# Substitutions in a nanobody modelled against a DUF4426 domain-containing protein

The target was a DUF4426 domain-containing protein from Cytophagales. Its site comprised a helical region, neighboring strands and nearby loops, and presented both charged and nonpolar side chains. The binder was a 124-residue nanobody (VHH), numbered sequentially along its chain rather than by an antibody scheme.

Target sequence: MQIARQFLLAVLGGKYDDAYRMLAPEVKVSVSPVRFRAAAEPIYRQGQQRGAGIDLYRLGLRIGENDQVRWFYAFTFKSDSLVKAPQQLDVSFRDSAATGVLEFRMVPPAAESSPGSPR

Starting nanobody: QVQLVESGGGLVQAGDSLRLACAASGITLSTYDVGWFRQAPGKEREYIARIFDNGNTTYYADSVKGRYTISRDNAKNTAYLQMNSLKPEDTANYYCAATQIISRFPSRDLYEYWGQGTQVTVSS

Structure prediction before any mutation:
Amino acid sequence: MQIARQFLLAVLGGKYDDAYRMLAPEVKVSVSPVRFRAAAEPIYRQGQQRGAGIDLYRLGLRIGENDQVRWFYAFTFKSDSLVKAPQQLDVSFRDSAATGVLEFRMVPPAAESSPGSPR
Amino acid sequence: QVQLVESGGGLVQAGDSLRLACAASGITLSTYDVGWFRQAPGKEREYIARIFDNGNTTYYADSVKGRYTISRDNAKNTAYLQMNSLKPEDTANYYCAATQIISRFPSRDLYEYWGQGTQVTVSS
Repeated sequence: MQIARQFLLAVLGGKYDDAYRMLAPEVKVSVSPVRFRAAAEPIYRQGQQRGAGIDLYRLGLRIGENDQVRWFYAFTFKSDSLVKAPQQLDVSFRDSAATGVLEFRMVPPAAESSPGSPR
Repeated sequence: QVQLVESGGGLVQAGDSLRLACAASGITLSTYDVGWFRQAPGKEREYIARIFDNGNTTYYADSVKGRYTISRDNAKNTAYLQMNSLKPEDTANYYCAATQIISRFPSRDLYEYWGQGTQVTVSS
């Protein structure tokens, strides 16, 4: 089982210590377990509302700002299989070996914007 | 109503220093990472610096490393960018941004809140 899937299942199951151990070492330098739990809790809550079942929707390579390469895995909830705008969960790594989590997030809905969004 | 307001920009000569400030209201900045970005006319926005919410971990782009220092003062709900040894190529609009998303990638799509920018112009 891929580390990305194992990480999300641990978060969705409330096993935050297991999930935290899957973070890359450089993330752990800057992110405490308390900060991690706070950032992971919204994903856990979505799993409580929707069920913890997830499917891999997409994986690949994204070239971002400053030519940074991001190897990502995108998941959706099984409960969203018929929904037009399913909730996407992304987990990203330095390379295709995918050994330590460098980023995770709920992807915001396209129709919603933050205050002060860039022009 | 979350606001980030940059200040401290202006016109300076090459070799000068400037200190930019990013004052936050509507959020408690101590639980956010702060990033600084810049955009020169006709160019894409460049991610130049980040300070993590722990106050000790930083990132700098190669173009500014050694010349710029990011810092934060959580008591004032403010972050700073000290810019030394300024060059004409540093001329840009400078933006601060804030996020709680955990990531090591230098990407603007991670940032939830953005300031309106402050202009820095460095004459030769």

All structures and outcomes here are computed predictions, plausible but untested by experiment. Each mutant was made from and compared with the template, the best design up to that point.

## 1. Q100L

Q100L, in CDR3, left predicted affinity essentially unchanged, and the template was retained. Both glutamine and leucine hydrogen-bonded to target Arg35 through the backbone, a contact that does not require a particular side chain. Binder Tyr47 came to rest against target Glu65, without evident benefit.

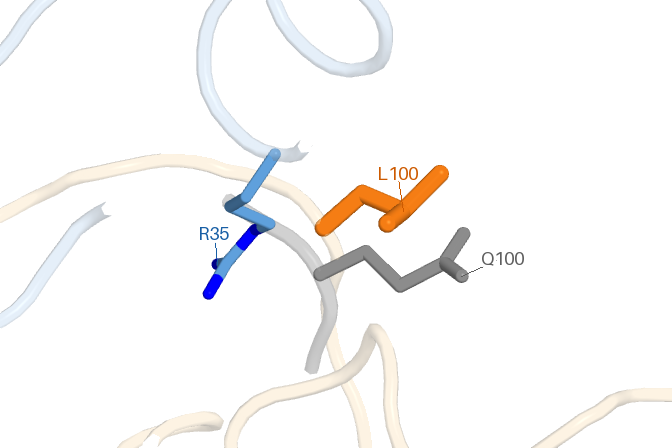
Q100L beside target Arg35, with the old side chain gray, the new one orange and target residues blue. Dashes in these pictures mark polar contacts in a single prediction; some don't hold up in repeat predictions, and the text doesn't count them.

## 2. Y59L/F105I

Y59L/F105I came out far behind in the prediction. In the template, CDR2 Tyr59 hydrogen-bonded to target Asn66, while CDR3 Phe105 lay against target Arg70, Ser92, Leu102 and Glu103. The mutant could not be placed reliably. Loss of the hydroxyl, of the broad ring covering the strands, or of both may have been responsible.

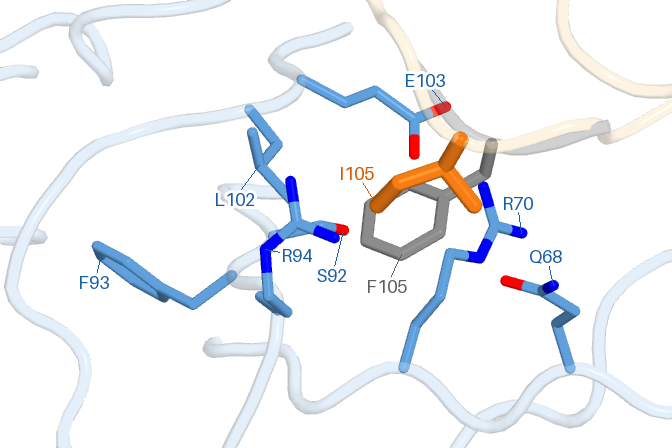
F105I with target residues including Arg70, Ser92, Leu102 and Glu103.

## 3. T31I/R104M

T31I/R104M was predicted to strengthen binding and became the template. CDR1 Thr31 had made no consistent contact, whereas isoleucine grazed target Arg35. In CDR3, Met104 gave up the arginine's hydrogen bonds to target Ser30 and the Glu26 backbone, but preserved packing against Glu26, Val27 and Leu102 and backbone pairing with Leu102. Binder Thr57 gained a hydrogen bond to Ser30. An uncharged chain may suit this partly nonpolar patch, although neither substitution was tested alone.

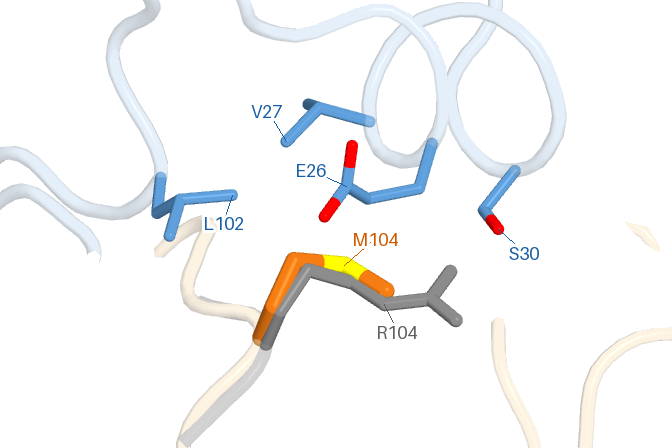
R104M with target Glu26, Val27, Ser30 and Leu102.

## 4. F105R/L110E

With F105R/L110E, predicted affinity fell sharply. These CDR3 substitutions put charges in place of Phe105, which covered target Arg70, Leu102 and Glu103, and Leu110, which only brushed target Glu103 and Arg105. No dependable binding arrangement emerged. Either new charge could have met a like charge on the target, and the ring's packing was also removed.

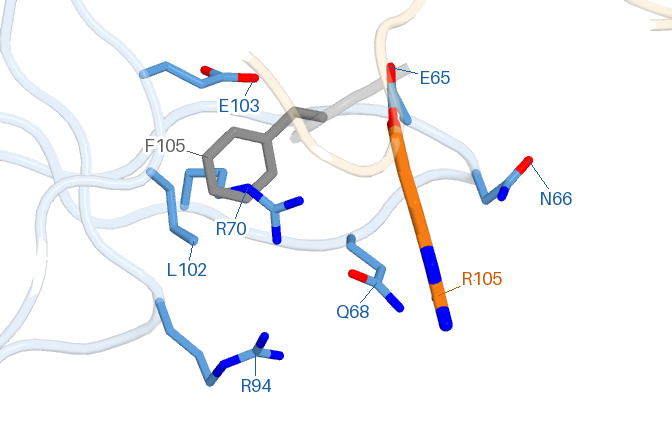
F105R with target residues including Arg70, Arg94, Leu102 and Glu103.

## 5. I101Y

I101Y, in CDR3, was disfavored by the calculation. Tyrosine packed against target Arg105, as isoleucine had, and added a backbone hydrogen bond to target Arg35. However, binder Arg108 lost its salt bridge with target Glu65. The larger ring may have shifted the loop, though the contacts did not establish the cause.

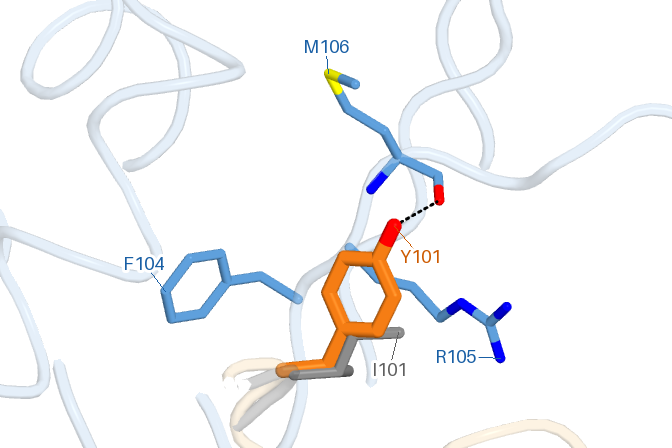
I101Y with target Phe104, Arg105 and Met106.

## 6. F52E/F105D

F52E/F105D was predicted to weaken binding greatly. CDR2 Phe52 had rested on target Ser30, and CDR3 Phe105 on target Arg70, Leu102 and Glu103. With both rings exchanged for acids, the complex had no well-defined geometry. Carboxylates are costly to shield from water and were probably poor replacements for these packing surfaces, but their separate effects were unresolved.

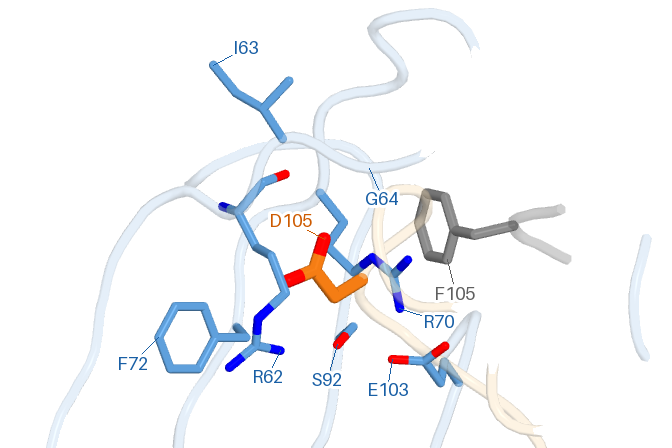
F105D, laid onto the template's pose, with target residues including Arg70, Ser92 and Glu103.

## 7. I102P

Predicted affinity was much lower for I102P. CDR3 Ile102 had nestled among target Val31, Arg35, Phe36, Ala39 and Phe104, and its backbone had hydrogen-bonded to that of Phe104. The proline mutant found no convincing placement. Proline lacks an amide hydrogen and restricts the backbone, so it probably disrupted both the pairing with the strand and the fit in this largely hydrophobic pocket.

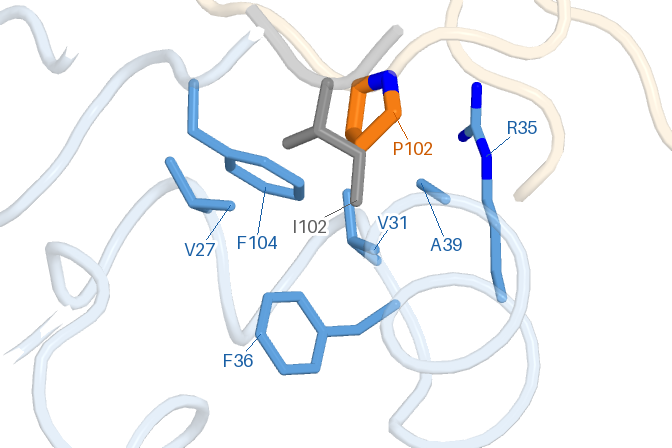
I102P with target Val27, Val31, Arg35, Phe36, Ala39 and Phe104.

## 8. D33T/F105L

The calculation strongly disfavored D33T/F105L. Threonine removed the charge with which CDR1 Asp33 formed a salt bridge to target Arg35, and leucine replaced the CDR3 ring lying over target Arg70, Leu102 and Glu103. The mutant's position on the target was again uncertain. All the mutants lacking Phe105 had fared poorly, suggesting a need for the ring, but each carried a second substitution.

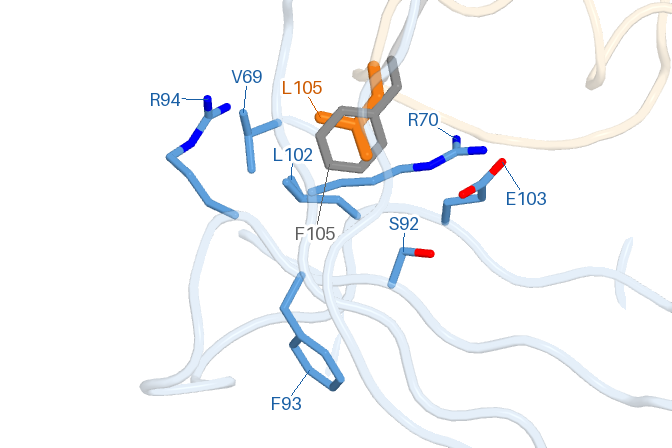
F105L with target residues including Arg70, Ser92, Leu102 and Glu103.

## 9. Q100L

Q100L, now made in the T31I/R104M background, came out ahead in the prediction and was carried forward. Leu100 kept the backbone hydrogen bond to target Arg35 and also packed against target Ala38 on the helix. This nonpolar contact, absent in mutant 1, may explain why the same substitution helped only in the later background.

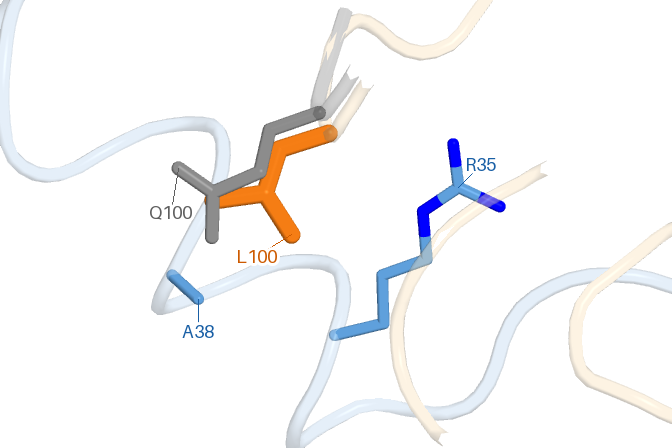
Q100L with target Arg35 and Ala38.

## 10. Y32R/S103Y

Y32R/S103Y lowered predicted affinity substantially. CDR1 Tyr32 had lightly touched target Arg35, and CDR3 Ser103 had packed against and hydrogen-bonded to target Glu103. Neither replacement made a persistent contact. Binder Ile101 also left target Arg105, and binder Ile102 and Met104 lost their backbone bonds to target Phe104 and Leu102. The bulky tyrosine may have pried CDR3 off the strand, or the new arginine may have been repelled by Arg35.

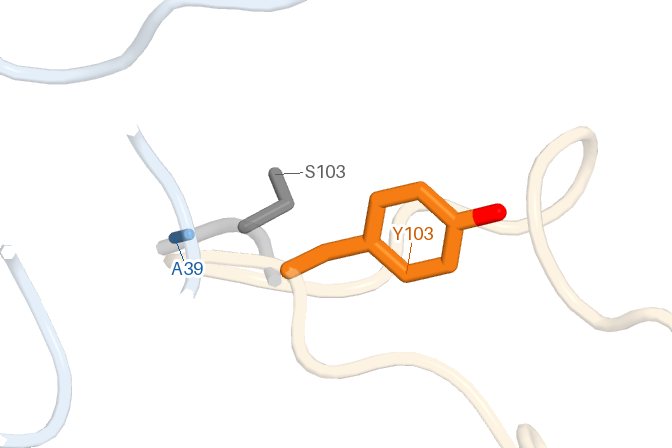
S103Y near target Ala39, with the old binder laid onto the new pose.

## 11. P106E

P106E made no appreciable difference to predicted affinity and was not adopted. Like the CDR3 proline, glutamate packed against target Gln68, and it added a backbone hydrogen bond to that residue. Its carboxylate formed no salt bridge, and the position appeared tolerant of quite different chemistry.

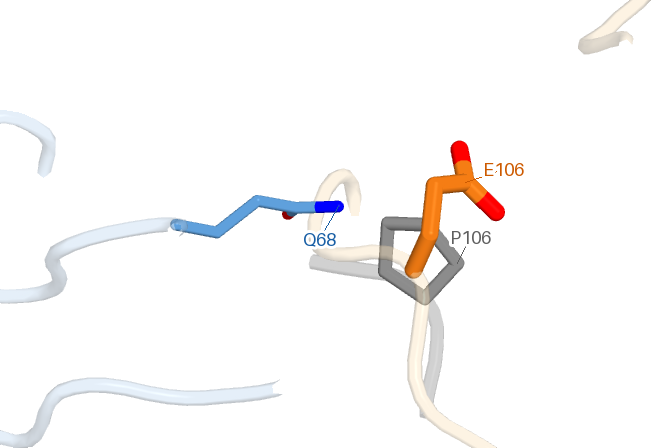
P106E beside target Gln68.

## 12. S107R

Predicted affinity rose with S107R, which joined the template. CDR3 Ser107 had rested against target Glu65. Arginine instead packed along target Arg70 and formed a salt bridge with target Glu103, while binder Phe105 gained contact with target Arg94. These gains apparently outweighed the nearby positive charges of target Arg70 and Arg105, and the loss of binder Arg108's salt bridge and backbone hydrogen bond to Glu65.

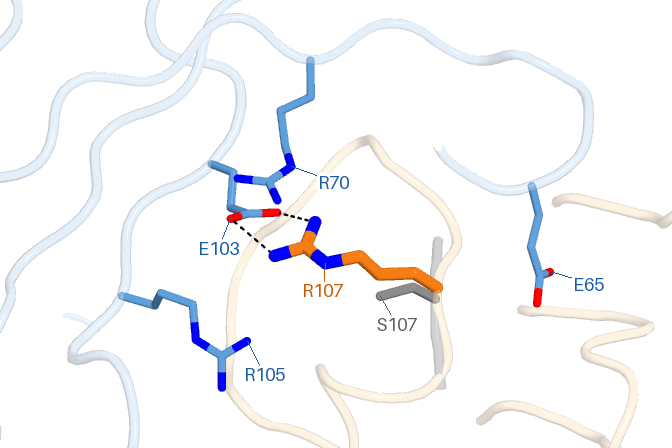
S107R with target Glu65, Arg70, Glu103 and Arg105.

## 13. Y59G/I102V

Y59G/I102V was favored by the calculation and became the template. Gly59 gave up the CDR2 hydrogen bond to target Asn66. In CDR3, the shorter Val102 no longer reached target Phe36 or Ala39, but retained packing against Val31, Arg35 and Phe104 and backbone pairing with Phe104.

Binder Asp53 gained hydrogen bonds to the side chain and backbone of target Ser32, whereas binder Ile31 lost a backbone bond to Arg35 and binder Pro106 left target Gln68. The smaller residues may have let the loops settle differently, though neither could be credited alone. That Tyr59 was dispensable here pointed toward F105I as the problem in mutant 2.

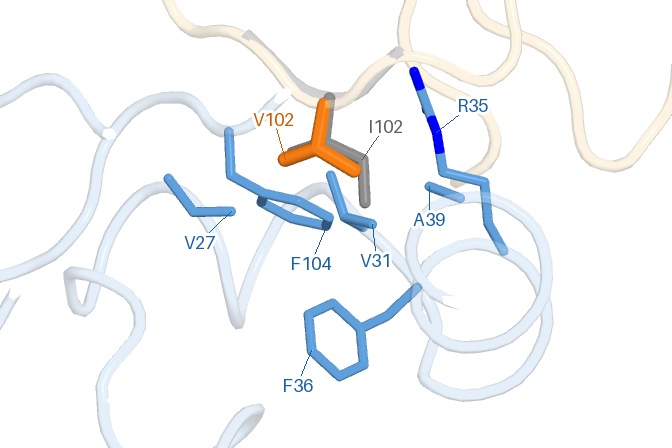
I102V with target Val27, Val31, Arg35, Phe36, Ala39 and Phe104.

## 14. S103T

S103T came out about level in the prediction, so serine was kept. Threonine preserved this CDR3 position's hydrogen bond and packing with target Glu103, presumably because it also offers a hydroxyl on a short side chain. Binder Phe105 exchanged contact with Glu103 for target Phe93, binder Val102 drew away from target Arg35, and binder Asp53 lost its bond to the target Ser32 backbone, with little net effect.

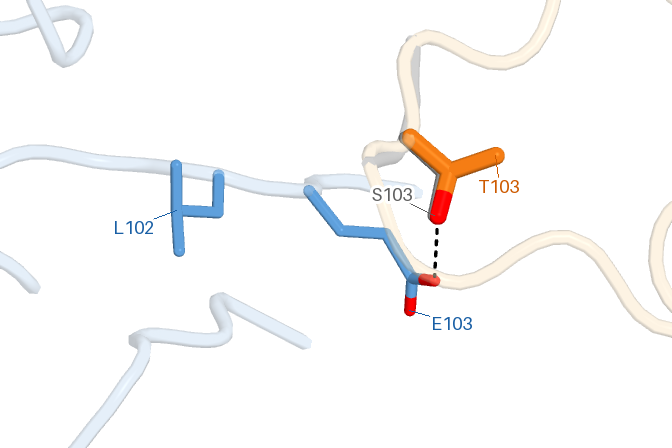
S103T with target Leu102 and Glu103.

## 15. Y32F/D53Q

Y32F/D53Q came out behind in the prediction and was discarded. CDR1 Phe32 skimmed target Arg35 much as tyrosine had. CDR2 Gln53 still packed against Arg35 but lacked the aspartate's salt bridge to it and hydrogen bonds to target Ser32. Although binder Ile31 regained its backbone bond to Arg35, binder Ile101 and Val102 lost contacts with that residue, and binder Leu100 left target Ala38. Removal of the carboxylate was the likelier cause, but was not tested separately.

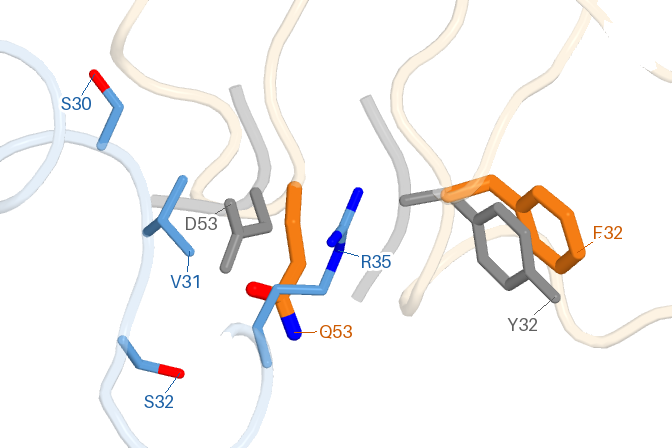
D53Q and Y32F with target Ser30, Val31, Ser32 and Arg35.

## Final design and target preferences

The best design was mutant 13, which carried T31I/Y59G/Q100L/I102V/R104M/S107R. Its predicted affinity was much higher than that of the starting nanobody, and its interface was modelled with confidence.

Final sequence: QVQLVESGGGLVQAGDSLRLACAASGITLSIYDVGWFRQAPGKEREYIARIFDNGNTTGYADSVKGRYTISRDNAKNTAYLQMNSLKPEDTANYYCAATLIVSMFPRRDLYEYWGQGTQVTVSS

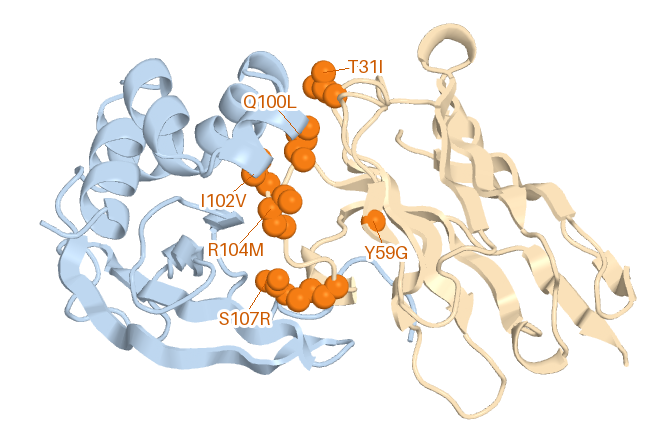
The final complex, with the target pale blue, the binder pale orange and side chains that differ from the start shown as orange spheres.

The predictions favored a CDR3 whose backbone at positions 102 and 104 paired with target Phe104 and Leu102. The preferred side chains along this stretch were a branched nonpolar residue at 102, serine or threonine at 103 for target Glu103, methionine at 104 against target Val27, and phenylalanine at 105 across the strands. Arginine at 107 also engaged Glu103, and leucine at 100 helped when it reached target Ala38. In CDR2, the favored design kept Phe52 against target Ser30 and Asp53 bonded to target Arg35 and Ser32, while position 59 needed no side chain.

The calculations argued against proline at binder position 102 and tyrosine at 101. Less directly, because the substitutions were paired, they also argued against a bulky residue at 103, replacement of Phe105, and removal of the acidic residues facing target Arg35.